# Fitting a nanobody to the methyltransferase YdaC

The surface in question belongs to YdaC, a putative methyltransferase from Ktedonobacteraceae, and combines helices, an adjoining strand and nearby loops. Our binder is a nanobody with three variable loops, CDR1 to CDR3. Every structure and binding outcome here is a computational prediction, not a measurement.

The target sequence: MINDNLFAHPRGILGRLGGQIMARSNRPLYEWTFSLLPIRSGESVLEVGFGAGEAIHMLTHRTQADQVVGIDASTQMLRLAKRRNATALLSGRAQLHQGYAEKLPFPENTFHVAFAINSVQIWADRKAAILELWRVLRPEGILALTFQPRHIKSELDFKAISDQLVFDLTQTGFSDVNLQIKPHKAANILCALGHK

The starting nanobody: QVQLQESGGGLVQAGGSLRLSCAASGTILRNIMNGWYRQAPGKERELVASITGLGITNYADSVKGRFTISRDNAKNTVYLQMNSLKPEDTAVYYCAVDLVVTEEDPTEADYWGQGTQVTVSS

Predicted starting complex, target first:
């Protein structure tokens, strides 16, 4: 039995206040995650948990994706991301939504690529969120879930987290599920990849 | 910069219909939230109808079944079809856009038109 508490760690004041700080320290995670994703011209991309909107900004400036869409539950983060991405929002290259991963306000088969970075640990219902991500992805679409569990000290607990994500993707119906690990001195980084 | 121009308001008898139009420049309506708001004398501005970039619509309970919001992406224009009008619908109607899609505060938007008067006589 896998304990969901290994994903979640204090969601209270540290989680919310640290979101802006974590967004700045997250640039290497964004770079690494994008290196694992085939984002092509004309494609639509979804980020769940966009924070202050740095990944949205990188995608609109570095890729030829037709649509870069983000969703985040925090109205505070939404305001920051709106300011950072104003040009892309005005031109229609980006869309930002307030909402929750467990109930995405998008039609099925919409996105070619979906990703979440340091967000799985705060989802109220991880299985429901992964099912929604599967639903909104197009056939042959790709999901990437990147997570650096800084609160986990043991290799056994890290393996339990990574195994649980692989299991959750597989049980939802993703194919070619695999795990990528990037070593890091503070805490290793994982990315669970799946195809629809 | 972003400009929103409403048209189609006027005087109509109860039971009648009007179609409001809002033409936009400086932004692309297809990818952002578009809304129609109204403000009756002595009342606060309220959201009447909205349409998201993906075409999802929402309506105030007071207008459900009578009003329809739609968007013509080729013309960069959003419409409000108002049927079965009542004297209570009398207000200045505003087109507005919000660069983000949210349900937080329906009286807030990033850009506003100047408004068009709708008067429904009994």
């Amino acid at each position: 039995m896998i304990n969901d508490n290994l994903f979640a760690h204090p969601r209270g004041i540290l989680g919310r206040l640290g979101g802006q700080i974590m967004a700045r320290s997250n640039r290497p995670l964004y770079e690494w995650t994008f290196s694992l994703l085939p984002i092509r011209s004309g494609e639509s991309v979804l980020e769940v948990g966009f924070g202050a909107g740095e990944a949205i900004h990188m995608l609109t400036h570095r890729t030829q994706a037709d649509q870069v869409v983000g969703i985040d539950a925090s109205t505070q983060m939404l305001r920051l991301a709106k300011r950072r991405n104003a040009t892309a929002l005005l031109s229609g290259r980006a869309q930002l939504h307030q909402g929750y991963a467990e109930k995405l306000p998008f039609p099925e088969n919409t996105f070619h690529v979906a990703f979440a970075i340091n967000s799985v640990q705060i989802w109220a219902d991880r299985k429901a969120a992964i099912l929604e991500l599967w639903r909104v992805l197009r056939p042959e679409g790709i999901l990437a879930l990147t997570f650096q569990p800084r609160h986990i000290k043991s290799e056994l607990d890290f393996k339990a987290i990574s195994d649980q994500l692989v299991f959750d993707l597989t049980q939802t119906g993703f194919s070619d599920v695999n795990l990528q690990i990037k070593p890091h001195k503070a805490a290793n980084i994982l990315c669970a990849l799946g195809h629809k | 910069q972003v400009q929103l121009q409403e048209s189609g308001g006027g005087l109509v008898q109860a039971g009648g219909s009007l179609r409001l139009s809002c033409a936009a420049s400086g932004t692309i309506l297809r990818n952002i939230m578009n809304g129609w708001y109204r403000q009756a004398p002595g009342k606060e501005r309220e959201l009447v109808a909205s349409i998201t970039g993906l075409g999802i619509t929402n309506y105030a309970d007071s207008v459900k079944g009578r009003f329809t919001i739609s968007r013509d992406n080729a013309k960069n224009t959003v419409y409000l079809q108002m049927n079965s009008l009542k004297p209570e619908d009398t207000a200045v109607y505003y087109c507005a856009v919000d660069l983000v899609v949210t349900e937080e505060d329906p009286t807030e938007a990033d850009y506003w038109g100047q408004g068009t008067q709708v008067t429904v006589s009994s």

Residues are numbered sequentially along each chain, not by an antibody scheme. Each variant places mutations in the best nanobody so far, the template, and is compared with it. The first template has no reliably predicted position on the target.

## The CDR3 and CDR1 loops

D110Y swaps an acid in CDR3, with no contacts we can assign, for an aromatic ring. Scored against the template, its predicted binding is worse. The nanobody still finds no convincing placement, so the structure offers no explanation.

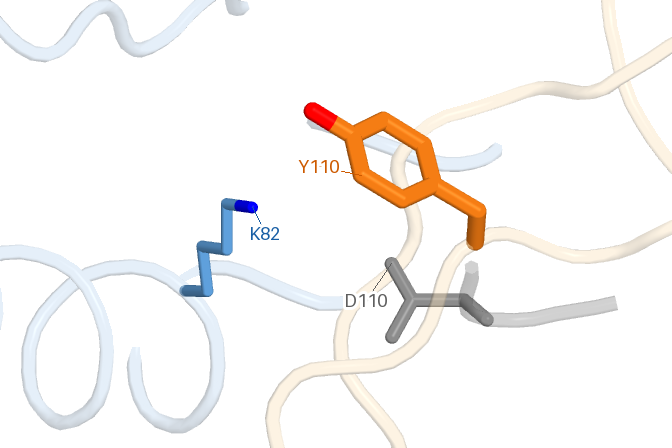
D110Y near the target's Lys82, with the old side chain gray, the new one orange and target residues blue. These views use one predicted model apiece and draw its polar contacts as dashes; the text follows the consensus of the predictions, so the two can differ.

L99F+T102G enlarges one CDR3 side chain and removes another, neither with known partners. If this pair is engineered in, the target is expected to find the nanobody a looser partner. Docking remains uncertain, and either mutation could be responsible.

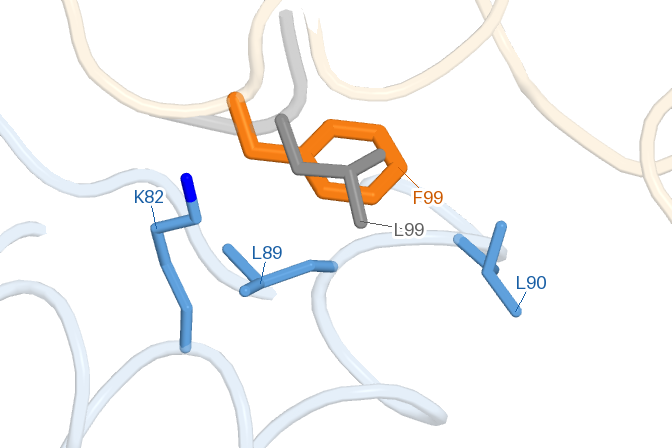
L99F with the target's Lys82, Leu89 and Leu90.

T27S+L99A trims a residue each in CDR1 and CDR3, both without established contacts. Per the model, this probably impairs recognition of the target. No dependable complex emerges to show why.

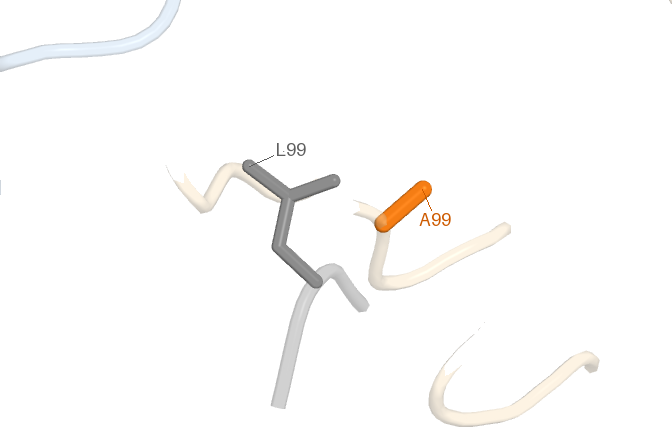
L99A, with the old binder overlaid on the new pose and no target residue close enough to draw.

V100D puts a charge in place of a CDR3 valine whose partners are unresolved. In silico, it should lower affinity. The placement stays unreliable, though losing a hydrophobic side chain is a plausible cost.

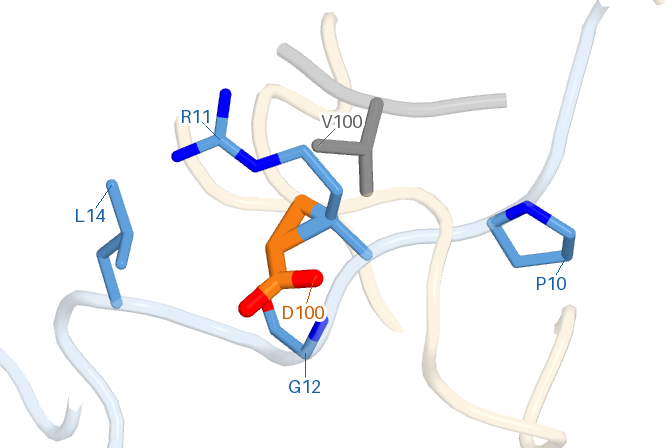
V100D with the target's Pro10, Arg11, Gly12 and Leu14, the old binder overlaid on the new pose.

D110L replaces the unplaced CDR3 aspartate with an aliphatic residue. Its computed binding is judged worse than the template's. There are no trustworthy contacts to inspect, but tyrosine and leucine both remove a negative charge, which may be what matters.

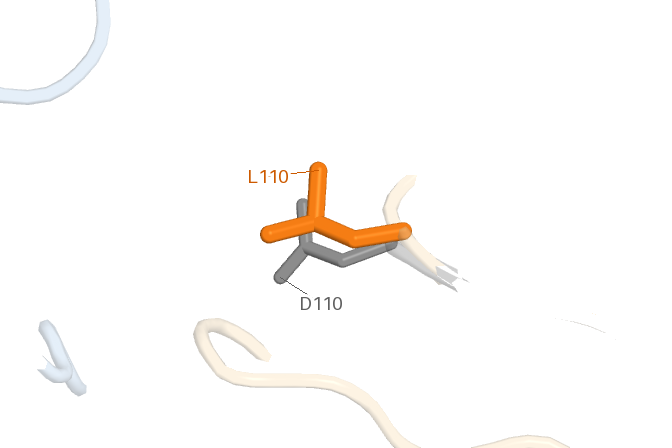
D110L, with the old binder overlaid on the new pose and no target residue within drawing range.

V100W+D110Y installs two aromatics at CDR3 positions that still lack defined contacts. With both built in, the target should find a looser partner, the model says. The pose is again doubtful, and since D110Y is unfavorable alone, we learn little about the tryptophan.

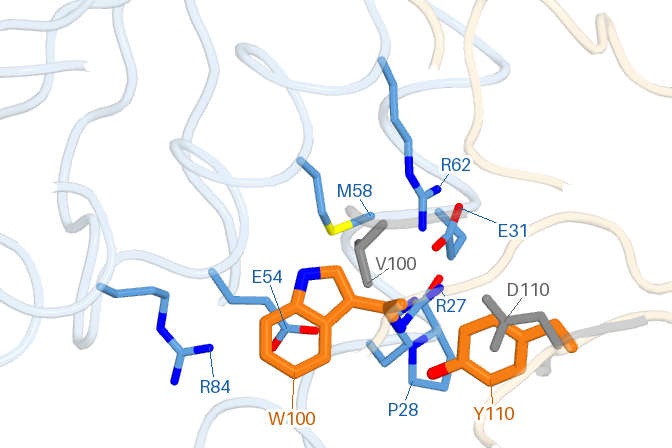
V100W+D110Y with target residues including Arg27, Glu31, Met58 and Arg62, the old binder overlaid on the new pose.

I28H trades a CDR1 isoleucine of unknown role for a polar ring. Per the model, recognition probably stays about the same. The histidine gains no reliable contacts, and the template is unchanged.

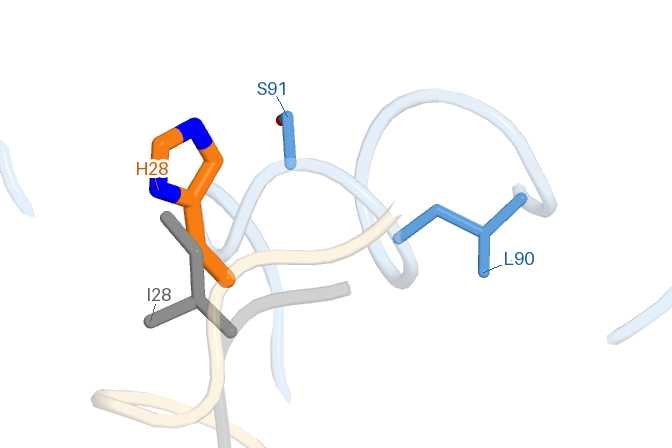
I28H beside the target's Leu90 and Ser91.

L99Y+T102L adds bulk at two CDR3 positions with no settled partners. In silico, affinity should drop, and the complex remains ill defined. Phenylalanine, alanine and tyrosine at nanobody position 99 have now all appeared in weaker predictions, though always with a second mutation.

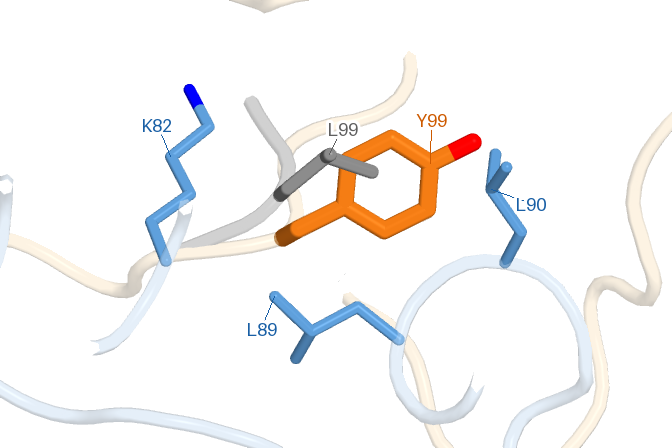
L99Y with the target's Lys82, Leu89 and Leu90.

T102Y gives CDR3 an aromatic ring in place of a threonine with no assignable contacts. Against the template, its predicted binding is better, and it becomes the new template. The nanobody now has a credible pose, with Tyr102 resting on the target's Leu78 and Gln98. The broad ring probably covers helix surface that a short threonine cannot, helping to anchor the loop.

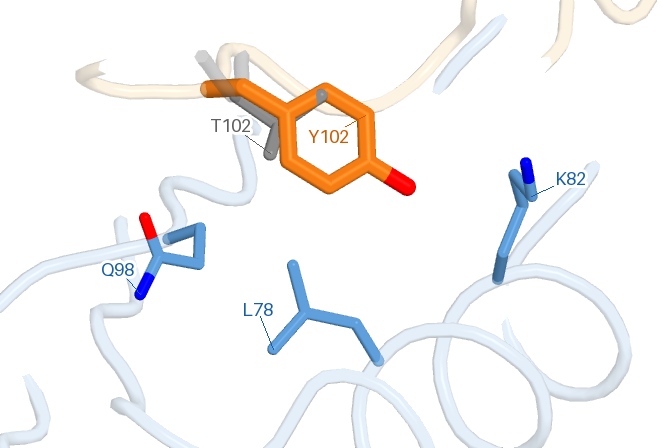
T102Y with the target's Leu78, Lys82 and Gln98.

## Along the target's strand

N31T alters a CDR1 asparagine that lies against the target's Gly92. If it is engineered in, the target is predicted to find a much tighter partner, so it carries forward. Thr31 keeps the glycine contact and adds the target's Gln95. A glycine lets neighbors approach closely, and a compact, branched threonine probably fills this space more snugly than an amide.

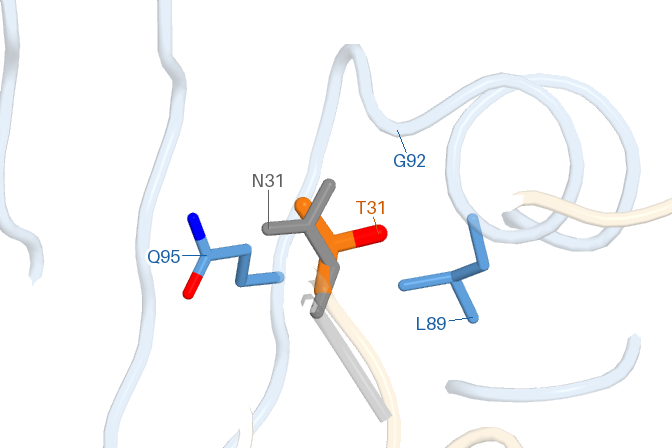
N31T with the target's Leu89, Gly92 and Gln95.

I28V+V101I shortens one side chain and lengthens another. In CDR1, Ile28 touches the target's Ser91 and forms a backbone hydrogen bond with its Leu90. In CDR3, Val101 touches the target's His97 and pairs backbone to backbone with its Leu96 and Gln98. Per the model, the pair probably enhances recognition, and both join the template.

Those contacts all persist, and Ile101 also reaches the target's Gln95, while the nanobody's Val100 leaves His97. Isoleucine may help by adding surface while keeping the beta-branching that suits strand pairing, but neither mutation is tested alone.

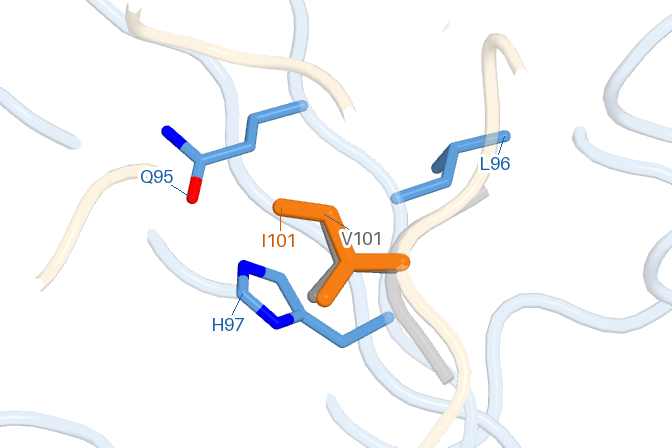
V101I over the target's Gln95, Leu96 and His97.

I32V+I101L changes CDR1's Ile32, which only grazes the target's Leu89, and CDR3's Ile101, which covers the target's Gln95 and His97. In silico, affinity should fall sharply. Val32 makes the same faint contact. Leu101 keeps its backbone bonds and His97 but loses Gln95, and the nanobody's Thr27 loses its hydrogen bond to the target's Leu90 backbone. Leucine branches farther from the backbone and may fit the strand poorly, although I32V could share the blame.

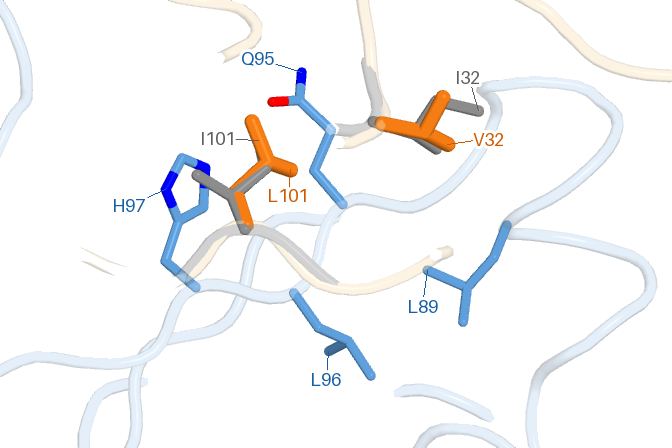
I101L+I32V with the target's Leu89, Gln95, Leu96 and His97.

## CDR2 and the target's loops

L54F+D105R enlarges CDR2's Leu54, which sits on the target's Phe106 and Pro107, and reverses the charge of CDR3's Asp105, which has no lasting contact. Its computed binding is judged better, making this the template.

Phe54 retains both partners and extends to the target's Gln95 and Thr110, while Arg105 stays unengaged. In CDR3, Tyr102 settles onto the target's Thr75 and Leu78, Glu103 packs against its Gln98, and Tyr111 leaves its Leu90. A flat ring plausibly suits this aromatic and proline patch, but a contribution from the charge reversal cannot be excluded.

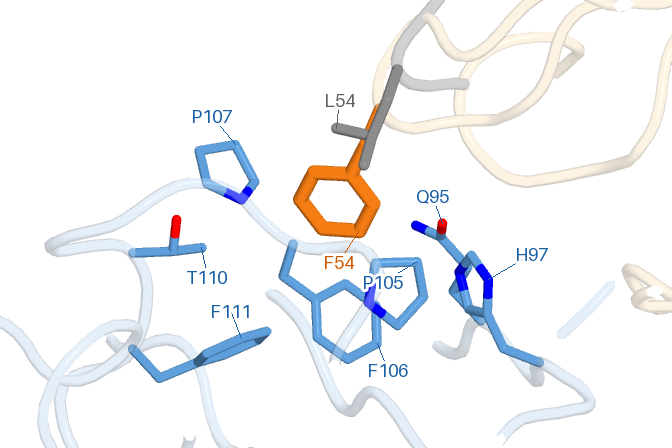
L54F with target residues including Gln95, Phe106, Pro107 and Thr110.

## Around the strand in CDR1 and CDR3

L29I+Y102T changes CDR1's Leu29, which has no persistent partner, and removes the CDR3 ring lying on the target's Thr75 and Leu78. With this pair, the target is expected to find a looser partner. Ile29 makes no stable contact, and Thr102 touches only the target's Gln98, which the nanobody's Glu103 releases. The nanobody's Val28 gains the target's Gly92. Uncovering the helix probably hurts, though the two effects are mixed.

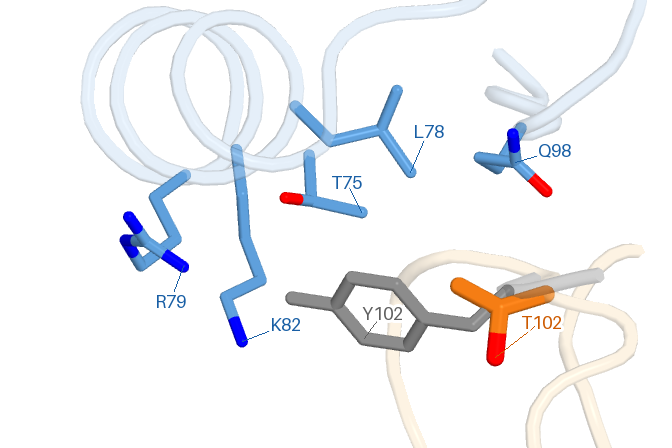
Y102T with the target's Thr75, Leu78, Arg79, Lys82 and Gln98.

L29I alone tests that noncontacting CDR1 leucine. Per the model, it probably impairs recognition. Ile29 does not engage the target either, so contacts cannot explain this, and loop shape is one guess. It also means the previous loss cannot be assigned wholly to Y102T.

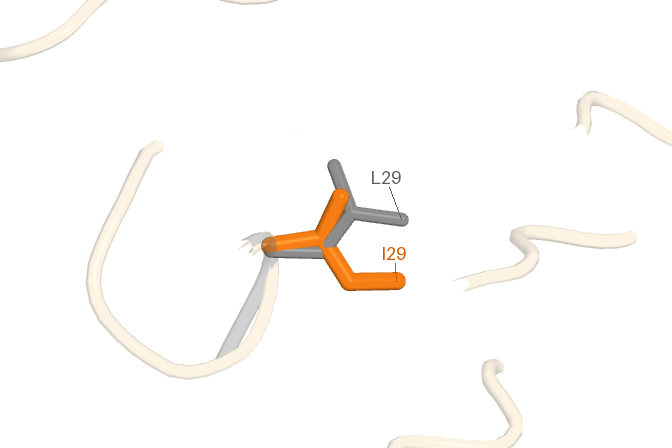
L29I, with no target residue near enough to draw.

P106V replaces a CDR3 proline that makes no sustained contact. In silico, it should leave affinity about where it is, so the template stays. Valine also remains off the target, suggesting some tolerance at this position.

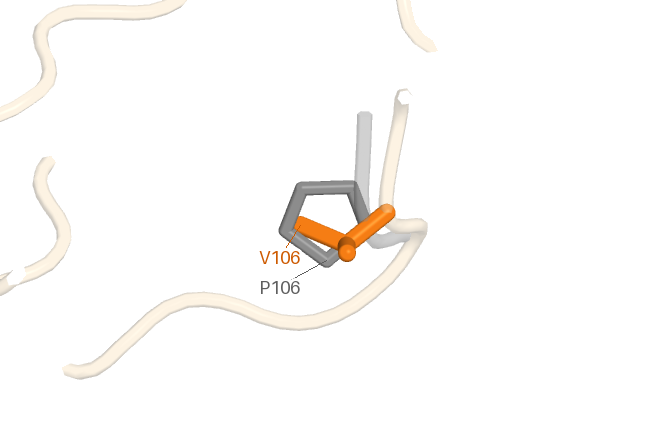
P106V, with no target residue within drawing range.

T31H+E103T alters CDR1's Thr31, on the target's Gly92 and Gln95, and CDR3's Glu103, which packs against the target's Gln98 and hydrogen-bonds to it through the backbone. Scored against the template, its predicted binding is far worse.

His31 keeps both partners and adds a hydrogen bond to Gln95, while Thr103 bonds to the Gln98 backbone and touches the target's Pro105. The nanobody's Val100 and Tyr111 regain old contacts, but its Val28, Phe54 and Tyr102 lose the target's Ser91, Gln95 and Thr75, respectively. Either mutation may shift the whole fit, at a cost that new hydrogen bonds do not repay.

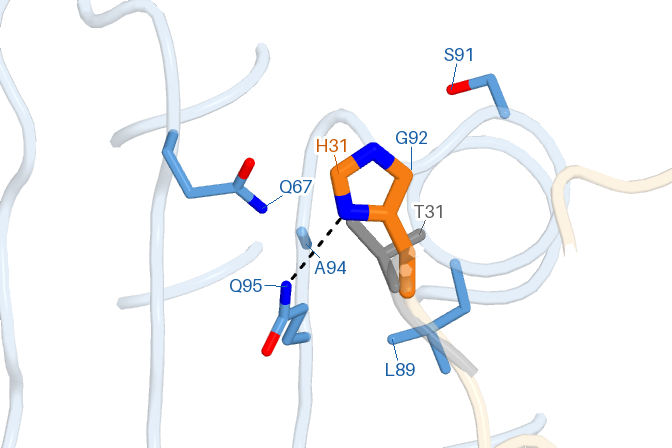
T31H with target residues including Leu89, Ser91, Gly92 and Gln95.

T27R puts a long, charged side chain in place of the CDR1 threonine that hydrogen-bonds to the target's Leu90 backbone. Engineered in, it is predicted to make the nanobody a much looser partner. Arg27 merely brushes Leu90, Val28 loses its bond to the target's Leu90 and its contact with Ser91, and Thr31 leaves the target's Gly92. The nanobody's Tyr111 returns to Leu90. The short threonine probably pins CDR1 in a way arginine cannot.

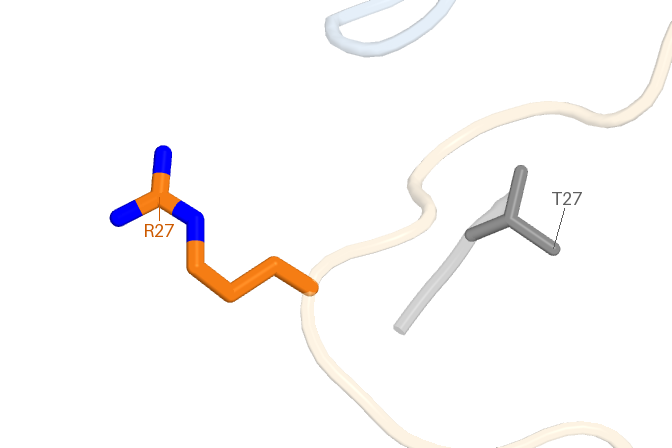
T27R, with the old binder overlaid on the new pose and no target residue close enough to draw.

## The interface as a whole

The best design overall carries I28V+N31T+L54F+V101I+T102Y+D105R. It has a confidently modelled interface and far better predicted binding than the start.

Its sequence: QVQLQESGGGLVQAGGSLRLSCAASGTVLRTIMNGWYRQAPGKERELVASITGFGITNYADSVKGRFTISRDNAKNTVYLQMNSLKPEDTAVYYCAVDLVIYEERPTEADYWGQGTQVTVSS

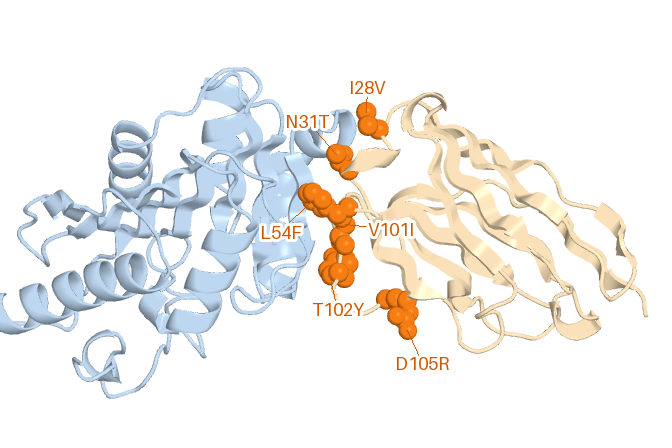
The final complex, with the target pale blue, the binder pale orange and side chains that differ from the start as orange spheres.

The predictions favor a CDR3 that pairs its backbone with the target's Leu96 and Gln98, with a beta-branched isoleucine at nanobody position 101 and an aromatic at 102 covering the target's Thr75 and Leu78. The nanobody's hydrophobic Leu99 and Val100 pack around the target's Lys82, and its Asp98 and Asp110 form salt bridges with that lysine. In hindsight, this may explain why replacing Asp110 or adding a charge at Val100 fares poorly.

In CDR1, the models prefer compact side chains: Thr27 and Val28 holding the target's Leu90 backbone, and Thr31 against its Gly92 and Gln95. In CDR2, the preferred design lays an aromatic at position 54 across the target's Phe106 and Pro107.

The predictions argue against arginine at nanobody position 27, isoleucine at 29 and removing the acid at 110. Less firmly, because they come from paired mutations, they also discourage replacing the nanobody's Leu99 or using leucine at 101 or histidine at 31.